# Mutating a nanobody against a LiaF-like domain protein

The target was the cell wall-active antibiotics response LiaF-like C-terminal domain-containing protein from Corynebacterium durum.

Target sequence: MFQGSIDVSTSDANALDENYAVSNGQVTLNLQDLKPLDKDKTVNVYVDVGTVSVTLPDDVPVEMTAKDSVTLTTPSHKTYNESASGKKLTLNVQVNNGPVTIAE

Starting nanobody, numbered sequentially along the chain: AVQLQASGGGFVQPGGSLRLSCAASGFTFSDYYMGWFRQAPGKEREFVSYIDWSGDTAYYEDSVKGRFTISRDNSKNTVYLQMNSLRAEDTATYYCAAWRISKGGVSSDFYWGQGTQVTVSS

Modelled complex:
Amino acid sequence: MFQGSIDVSTSDANALDENYAVSNGQVTLNLQDLKPLDKDKTVNVYVDVGTVSVTLPDDVPVEMTAKDSVTLTTPSHKTYNESASGKKLTLNVQVNNGPVTIAE
Amino acid sequence: AVQLQASGGGFVQPGGSLRLSCAASGFTFSDYYMGWFRQAPGKEREFVSYIDWSGDTAYYEDSVKGRFTISRDNSKNTVYLQMNSLRAEDTATYYCAAWRISKGGVSSDFYWGQGTQVTVSS
């Protein structure tokens, strides 16, 4: 786990790692241009101190579980774009000390 | 160069108040979330509060709700933390942070400031 920022922006789910982790700083997933998936994909994101920021795609079904220390102290489960075609993206996001921020 | 300069710390007795300031430069302040984190000796740095770029919405860690108030003045590139009803457990170095999220062609950034010491003791 490292200090700093991981900034991920991709249109191709195959370019997403299964796990992103930062000890102090931010992980940002900009998935607004993500194309429909051929296979279900799970991405786990962890930040110990800092933030996770996610911009969701418009055209990919997403299931998100998010936990933080601010407003999501009880894990939140939400689904997005259920009517979109293609396979589902599952996002598991945790920030131990700080917020998760989501842009649709 | 980005700078986040925190100030306003000091020594207070329990029940007292302090106001922290964090002056920012080197980025477009109104694009950024601003936040406060703290670290007591021998402990991990923990979240305290953050405020959105407009100042309309603020968030707090549970143990400081009702006692601390975050605010920002975008004309002065400054974020504040008003700390009331201070307790010994609030003793820590307080750090400001700035971040924005990636959207469109805008990349994300996260910056830590230098800390200011708050000591609450009888």
């Amino acid at each position: 786990m490292f200090q700093g920022s991981i900034d991920v922006s991709t249109s191709d789910a195959n370019a997403l790692d299964e796990n992103y982790a930062v000890s102090n700083g931010q992980v940002t997933l900009n998935l607004q241009d993500l194309k429909p998936l051929d296979k279900d994909k799970t991405v786990n994101v962890y930040v110990d101190v800092g933030t996770v920021s996610v911009t969701l795609p418009d055209d990919v079904p997403v299931e998100m579980t998010a936990k933080d220390s601010v407003t999501l102290t009880t894990p939140s489960h939400k689904t997005y774009n259920e009517s979109a075609s293609g396979k589902k993206l599952t996002l598991n996001v945790q920030v131990n000390n700080g917020p998760v921020t989501i842009a649709e | 160069a980005v700078q986040l300069q925190a100030s306003g710390g000091g020594f207070v007795q329990p029940g007292g108040s302090l106001r922290l300031s964090c002056a920012a430069s080197g980025f477009t302040f109104s694009d950024y979330y601003m936040g406060w984190f703290r670290q007591a000796p021998g402990k991990e740095r923990e979240f305290v509060s953050y405020i959105d770029w407009s100042g309309d919405t603020a968030y707090y860690e549970d143990s400081v709700k009702g006692r601390f108030t975050i605010s920002r003045d975008n004309s002065k590139n400054t974020v504040y933390l008003q700390m009331n009803s201070l307790r010994a457990e609030d003793t820590a170095t307080y750090y400001c942070a700035a971040w924005r999220i990636s959207k469109g062609g805008v990349s994300s950034d996260f910056y830590w400031g230098q800390g200011t010491q708050v000591t609450v003791s009888s």

Every structure and binding outcome here was computed, and none was measured.

## Trial 1: W99Y and R100L

W99Y with R100L appeared to impair predicted binding. In the binder's CDR3, Trp99 had rested against target Thr51, while Arg100 had only grazed target Gln26. The variant could not be placed reliably on the target. A smaller ring may have covered Thr51 less well, but its effect could not be separated from the loss of the arginine.

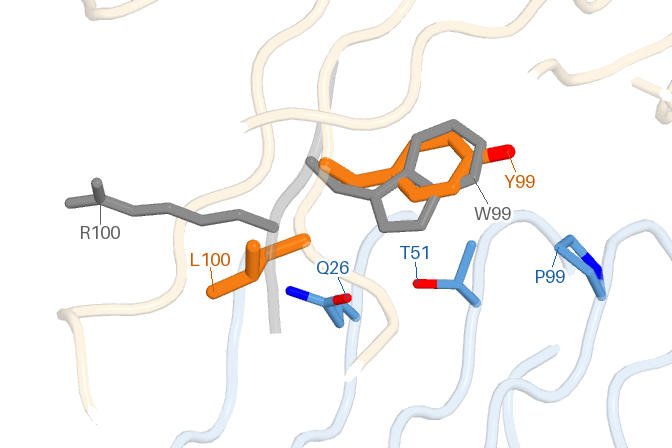
W99Y and R100L laid onto the earlier pose near target Gln26, Thr51 and Pro99, with old side chains gray, new ones orange and target residues blue. These views use one predicted model apiece and draw its polar contacts as dashes; some don't hold up in repeat predictions, and the text doesn't count them.

## Trial 2: Y33R

The Y33R variant was assessed, and its predicted binding was weaker than that of the running best. Tyr33, in CDR1, had made only glancing contact with target Thr101, and with arginine the model found no dependable binding mode. A flexible, charged side chain may have supported the neighboring loops less well than the ring, though the contacts did not explain the result.

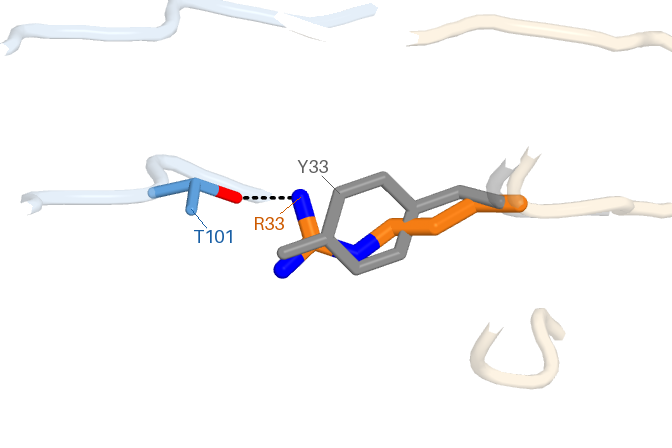
Y33R beside target Thr101.

## Trial 3: S108G

With S108G, predicted binding improved greatly relative to the running best. Ser108, in CDR3, had hydrogen-bonded to target Asp7 and Thr28, whereas glycine only brushed those residues and target Gln26. Binder Ser102, however, now lay against Thr28 and hydrogen-bonded to Asp7. Glycine takes little room and allows unusual backbone angles, so it may have let the loop settle better along the target's strands. S108G was carried forward.

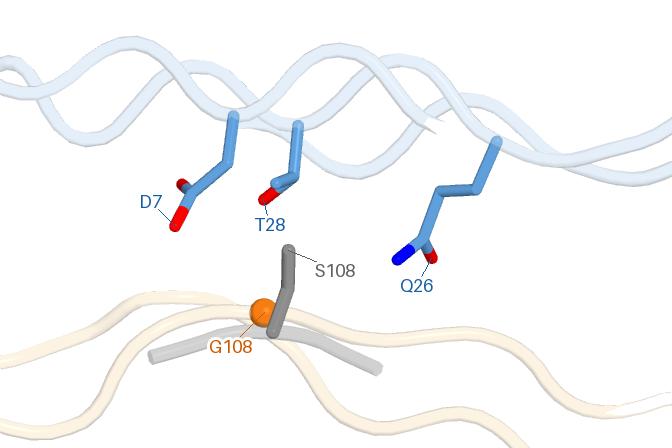
S108G with target Asp7, Gln26 and Thr28.

## Trial 4: K103Y and D109H

K103Y with D109H appeared to weaken binding in the model. In CDR3, Lys103 had leaned on target Thr55, and tyrosine gave this up for faint contact with target Asn30 and Gln32. Binder position 109 kept its backbone hydrogen bond to target Gln26. The lost packing was a plausible cause, although removing the aspartate's charge could also have mattered.

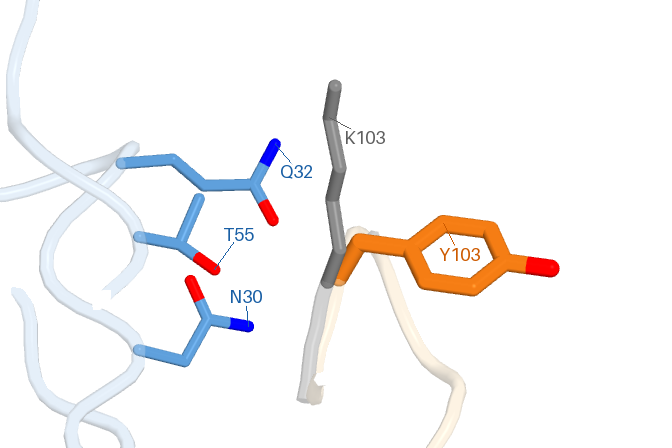
K103Y near target Asn30, Gln32 and Thr55.

## Trial 5: S102F and S107K

For the variant carrying S102F and S107K, computed binding was weaker than that of the running best. In CDR3, Phe102 spread over target Asp7, Val8, Ser9, Thr28 and Asn30, but lost serine's hydrogen bond to Asp7, and a backbone bond moved from Thr28 to Asn30. Lys107 lay against Asp7, which Ser107 had hardly reached. The broader contact may not have repaid the loss of a well-placed hydroxyl, though this trial isolated neither mutation.

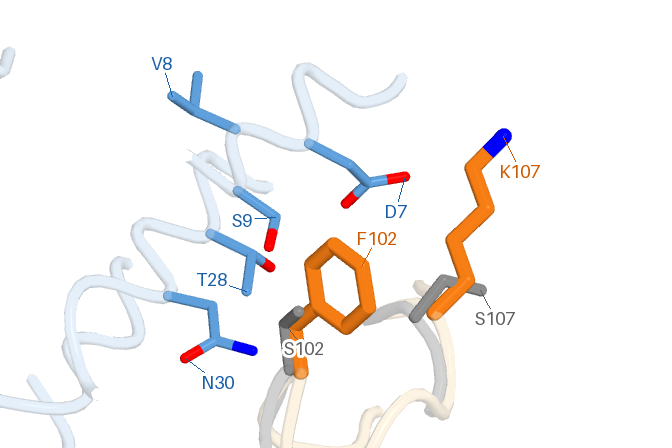
S102F and S107K with target Asp7, Val8, Ser9, Thr28 and Asn30.

## Trial 6: Y50L

With Y50L, predicted binding deteriorated sharply relative to the running best. Leucine at this CDR2 position still met target Val70 and Pro99, as tyrosine had, but binder framework residue Phe47 lost its contact with Pro99. Aromatic rings stack well against proline, so Tyr50 and Phe47 may have formed a joint surface that a branched side chain could not reproduce.

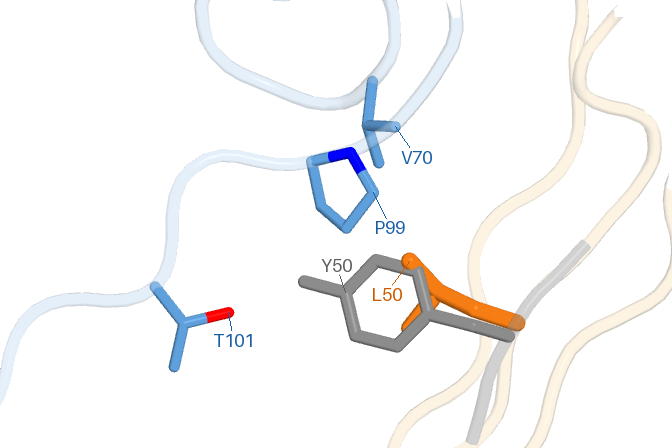
Y50L near target Val70, Pro99 and Thr101.

## Trial 7: T57S

T57S appeared to have essentially no effect on predicted binding. Neither threonine nor serine at this CDR2 position held a lasting contact with the target, so the missing methyl group probably mattered little. The running best stayed as it was.

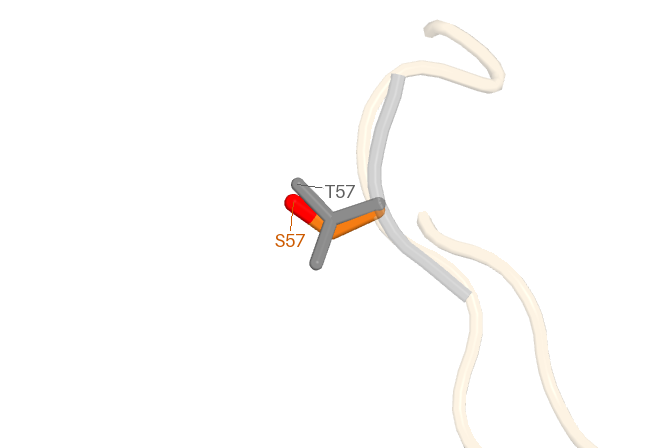
T57S, with no target residue close enough to be drawn.

## Trial 8: V106S

The V106S variant was assessed, and its predicted binding was on par with that of the running best. Although it lay in CDR3, position 106 did not consistently engage the target as either a hydrophobic or a polar residue, which probably explained the tolerance. The mutation was not kept.

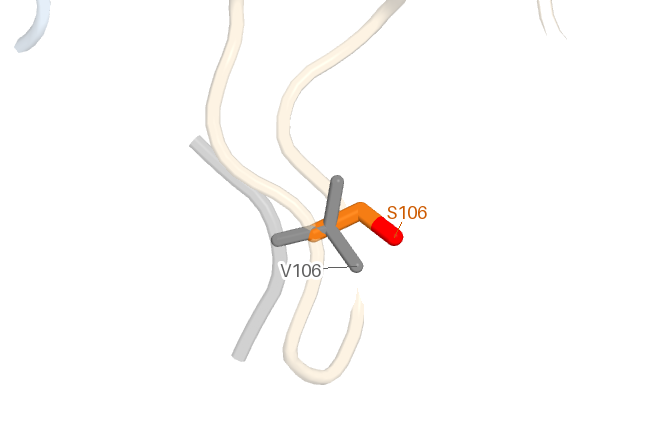
V106S, with no target residue near enough to show.

## Trial 9: Y33T and Y50M

With Y33T and Y50M, modelled binding deteriorated relative to the running best. There, CDR1 Tyr33 had rested on target Thr101, a contact that threonine did not sustain. In CDR2, Met50 kept target Pro99 but let go of Val70, and binder Ser102 no longer lay against target Thr28. Losing either aromatic ring could have loosened the fit.

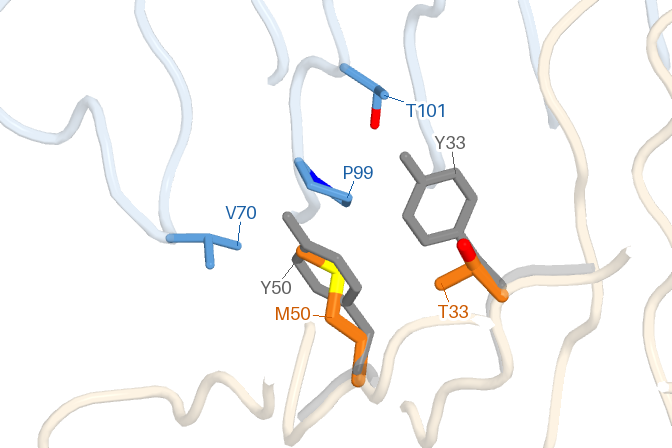
Y50M and Y33T with target Val70, Pro99 and Thr101.

## Trial 10: G104K and S107F

G104K with S107F appeared to impair computed binding. In CDR3, Gly104 had made backbone hydrogen bonds to target Asn30 and Gln32, which lysine merely skimmed, and binder Lys103 lost its contact with target Thr55. Phe107, like serine, scarcely reached target Asp7. A side chain at 104 may have distorted the loop, although a cost from the phenylalanine could not be excluded.

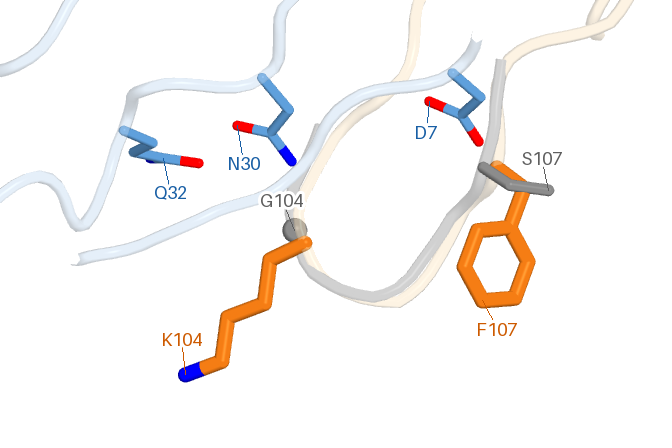
G104K and S107F near target Asp7, Asn30 and Gln32.

## Trial 11: F110V

For the F110V variant, predicted binding was far weaker than that of the running best. Phe110, in CDR3, had covered target Gly25, Gln26, Gly50 and Thr51, and the variant gave no trustworthy complex. Glycines leave backbone exposed for a flat ring to lie on, and valine was probably too short to fill that space.

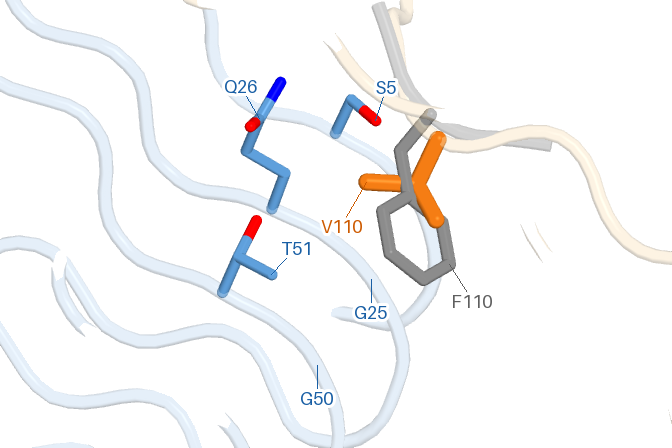
F110V laid onto the earlier pose, with target Ser5, Gly25, Gln26, Gly50 and Thr51.

## Trial 12: T57S and S107K

With T57S and S107K, predicted binding improved greatly relative to the running best. CDR2 position 57 still made no stable contact, CDR3 Lys107 only grazed target Asp7 as serine had, and binder Trp99 lost contact with target Pro99. These changes did not explain the gain.

Since T57S alone had been neutral, S107K was the likelier contributor, perhaps through longer-range attraction to the negatively charged Asp7. If so, S102F had masked that benefit in trial 5. Both T57S and S107K were carried forward alongside S108G.

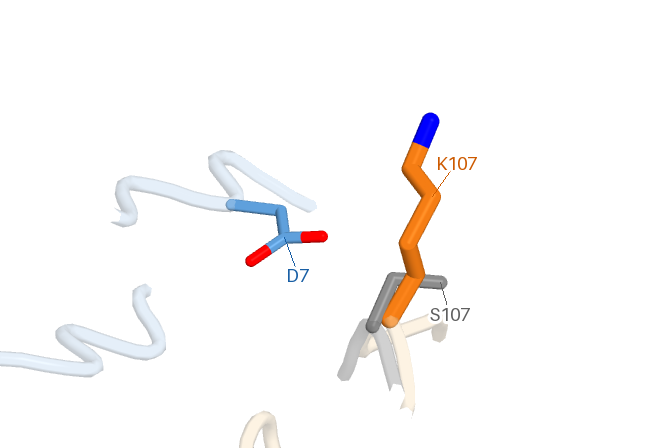
S107K beside target Asp7.

## Trial 13: S102R

S102R appeared to impair predicted binding severely. The CDR3 arginine formed a salt bridge with target Asp7 and reached target Ser9 and Asn30, but gave up serine's packing and backbone hydrogen bond with target Thr28. Binder Arg100 also lost its backbone bond to target Gln26, while binder Trp99 regained target Pro99. The long side chain probably shifted the loop, at a cost the salt bridge could not cover.

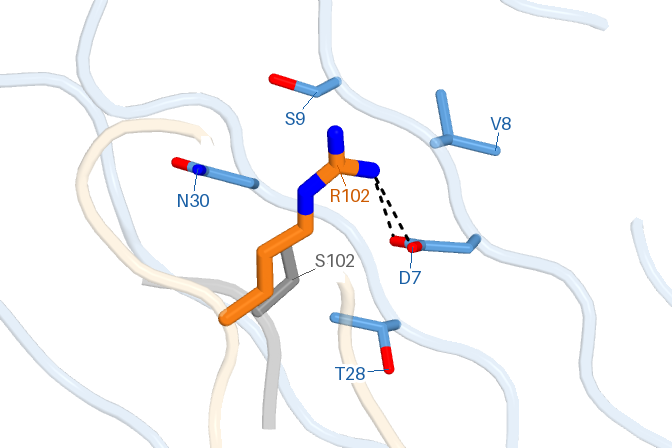
S102R with target Asp7, Val8, Ser9, Thr28 and Asn30.

## Trial 14: G108T

The G108T variant was assessed, and its computed binding was much weaker than that of the running best. In that design, CDR3 Gly108 made a backbone hydrogen bond to target Asp7. With threonine, the binder's placement became uncertain. As serine had also fared worse than glycine, even a small side chain seemed to crowd or stiffen the loop here.

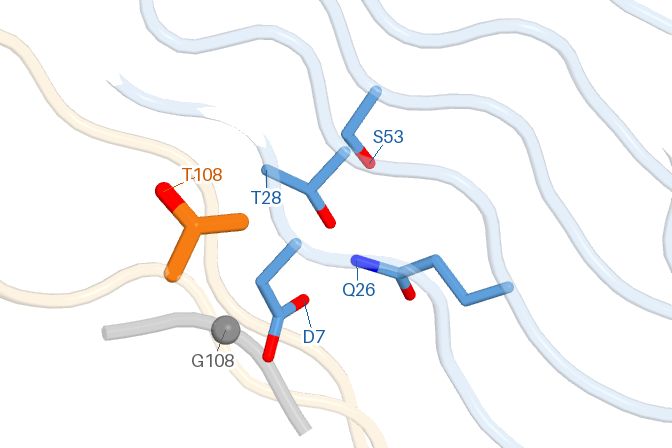
G108T near target Asp7, Gln26, Thr28 and Ser53.

## Trial 15: Y50L

With Y50L, now made on the newer running best, predicted binding deteriorated steeply. The CDR2 leucine kept target Pro99 and added Val70. Binder Tyr33 and Ile101 gained contact with target Thr101, as did binder Trp99 with Pro99. However, binder Phe47 again lost Pro99, and the hydrogen bonds from binder Arg100 to target Gln26 and binder Ser102 to target Asp7 disappeared. The added packing apparently came with a poorer seating of the whole binder.

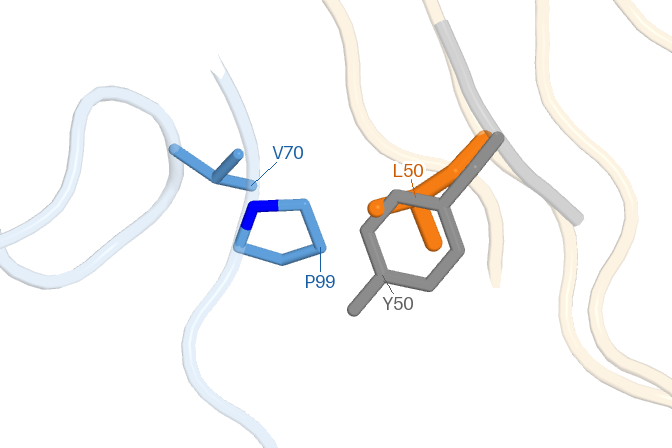
Y50L beside target Val70 and Pro99.

## Trial 16: I101E and F110L

I101E with F110L appeared to weaken modelled binding greatly. In CDR3, Ile101 had rested on target Ser53, and Phe110 on target Gly25, Gln26 and Gly50. No reliable arrangement emerged for the variant. Burying a carboxylate or removing the flat ring could each have been responsible.

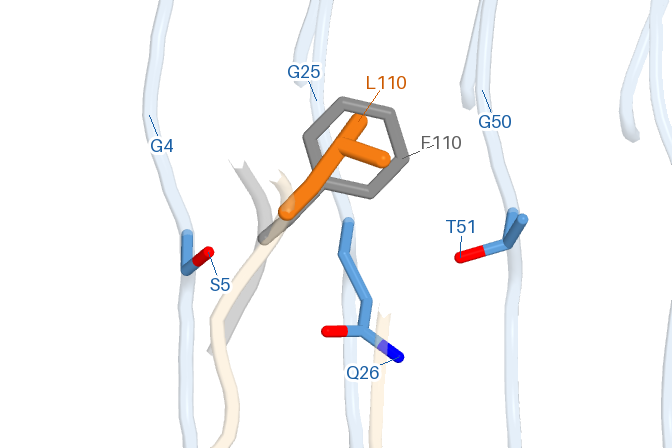
F110L with target Gly25, Gln26, Gly50 and nearby residues.

## Trial 17: Y33V and G108R

For the variant carrying Y33V and G108R, predicted binding was far weaker than that of the running best. CDR1 Tyr33 had lightly touched target Thr101, and CDR3 Gly108 had bonded through the backbone to target Asp7. The model could not settle on a complex. Arginine's bulk may have outweighed any attraction to Asp7, although every earlier variant lacking Tyr33 had also lost ground.

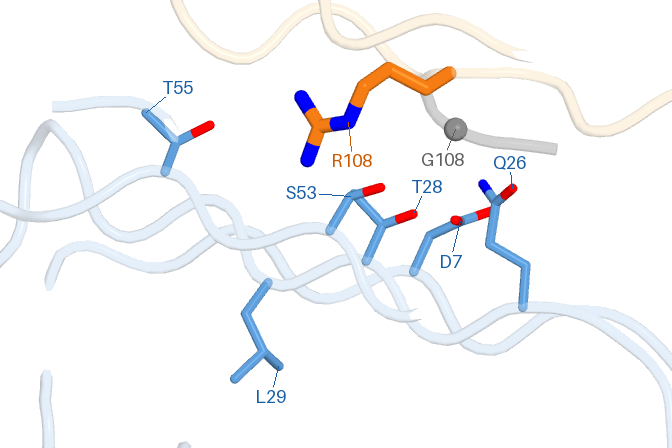
G108R among target Asp7, Gln26, Thr28, Leu29, Ser53 and Thr55.

## Trial 18: G104K and F110L

With G104K and F110L, computed binding fell far below that of the running best. In CDR3, Gly104 had hydrogen-bonded to target Asn30 and Gln32, and Phe110 had covered the patch around target Gly25 and Gly50. The new contacts were too uncertain to read. Both sites may have been disturbed, but neither mutation had been tested alone.

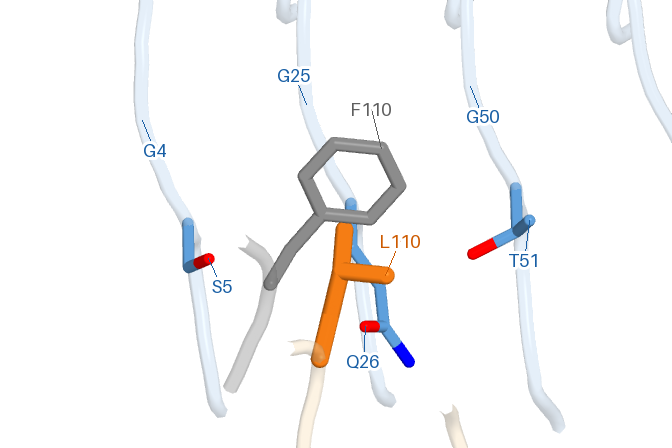
F110L near target Gly4, Ser5, Gly25, Gln26, Gly50 and Thr51.

## Trial 19: W99S and S102Y

W99S with S102Y appeared to impair predicted binding heavily. In CDR3, Trp99 had lain against target Gln26 and Thr51, while Ser102 had hydrogen-bonded to target Asp7 and, through the backbone, to target Thr28 and Thr55. The variant had no well-defined bound position. Shrinking residue 99 may have left a gap and enlarging residue 102 may have crowded the loop, but their shares remained unresolved.

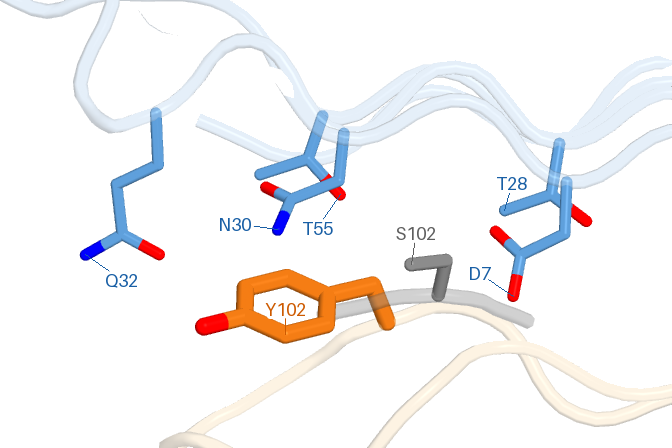
S102Y with target Asp7, Thr28, Asn30, Gln32 and Thr55.

## The final design

The overall best came from trial 12 and carried T57S, S107K and S108G. It was predicted to bind far better than the starting nanobody, with a confidently modelled interface.

Final sequence: AVQLQASGGGFVQPGGSLRLSCAASGFTFSDYYMGWFRQAPGKEREFVSYIDWSGDSAYYEDSVKGRFTISRDNSKNTVYLQMNSLRAEDTATYYCAAWRISKGGVKGDFYWGQGTQVTVSS

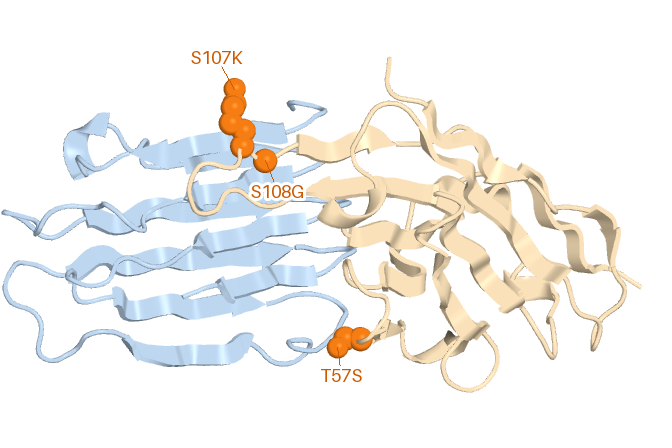
The final complex, with the target pale blue, the binder pale orange and the side chains that differ from the start as orange spheres.

## What this target wants from a binder

The predictions favored an aromatic surface against the target's nonpolar loop residues and nearby proline. Binder Phe47 and Tyr50 shared target Pro99, and leucine was a poor substitute at 50. Binder Phe37, Arg45 and Trp112 gathered around target Val49, while binder Tyr59 met target Val70 and Thr71, though these positions and Phe47 were never varied. In CDR3, the favored residues were phenylalanine at 110 over target Gly25 and Gly50 and, on the weaker evidence of paired mutations, tryptophan at 99 and isoleucine at 101.

Along the target's polar strands, the predictions favored small residues that allowed backbone hydrogen bonding: glycine at binder position 108, serine at 102 with its hydroxyl on target Asp7, and probably glycine at 104. Lysine at binder position 107, close to Asp7, seemed helpful, while positions 57 and 106 tolerated serine.

The changes to avoid were added bulk at binder positions 102 and 108, loss of the rings at 50 and 110, and probably replacement of Tyr33. Extra packing, or even a salt bridge, did not improve predicted binding when it came at the expense of CDR3's existing fit.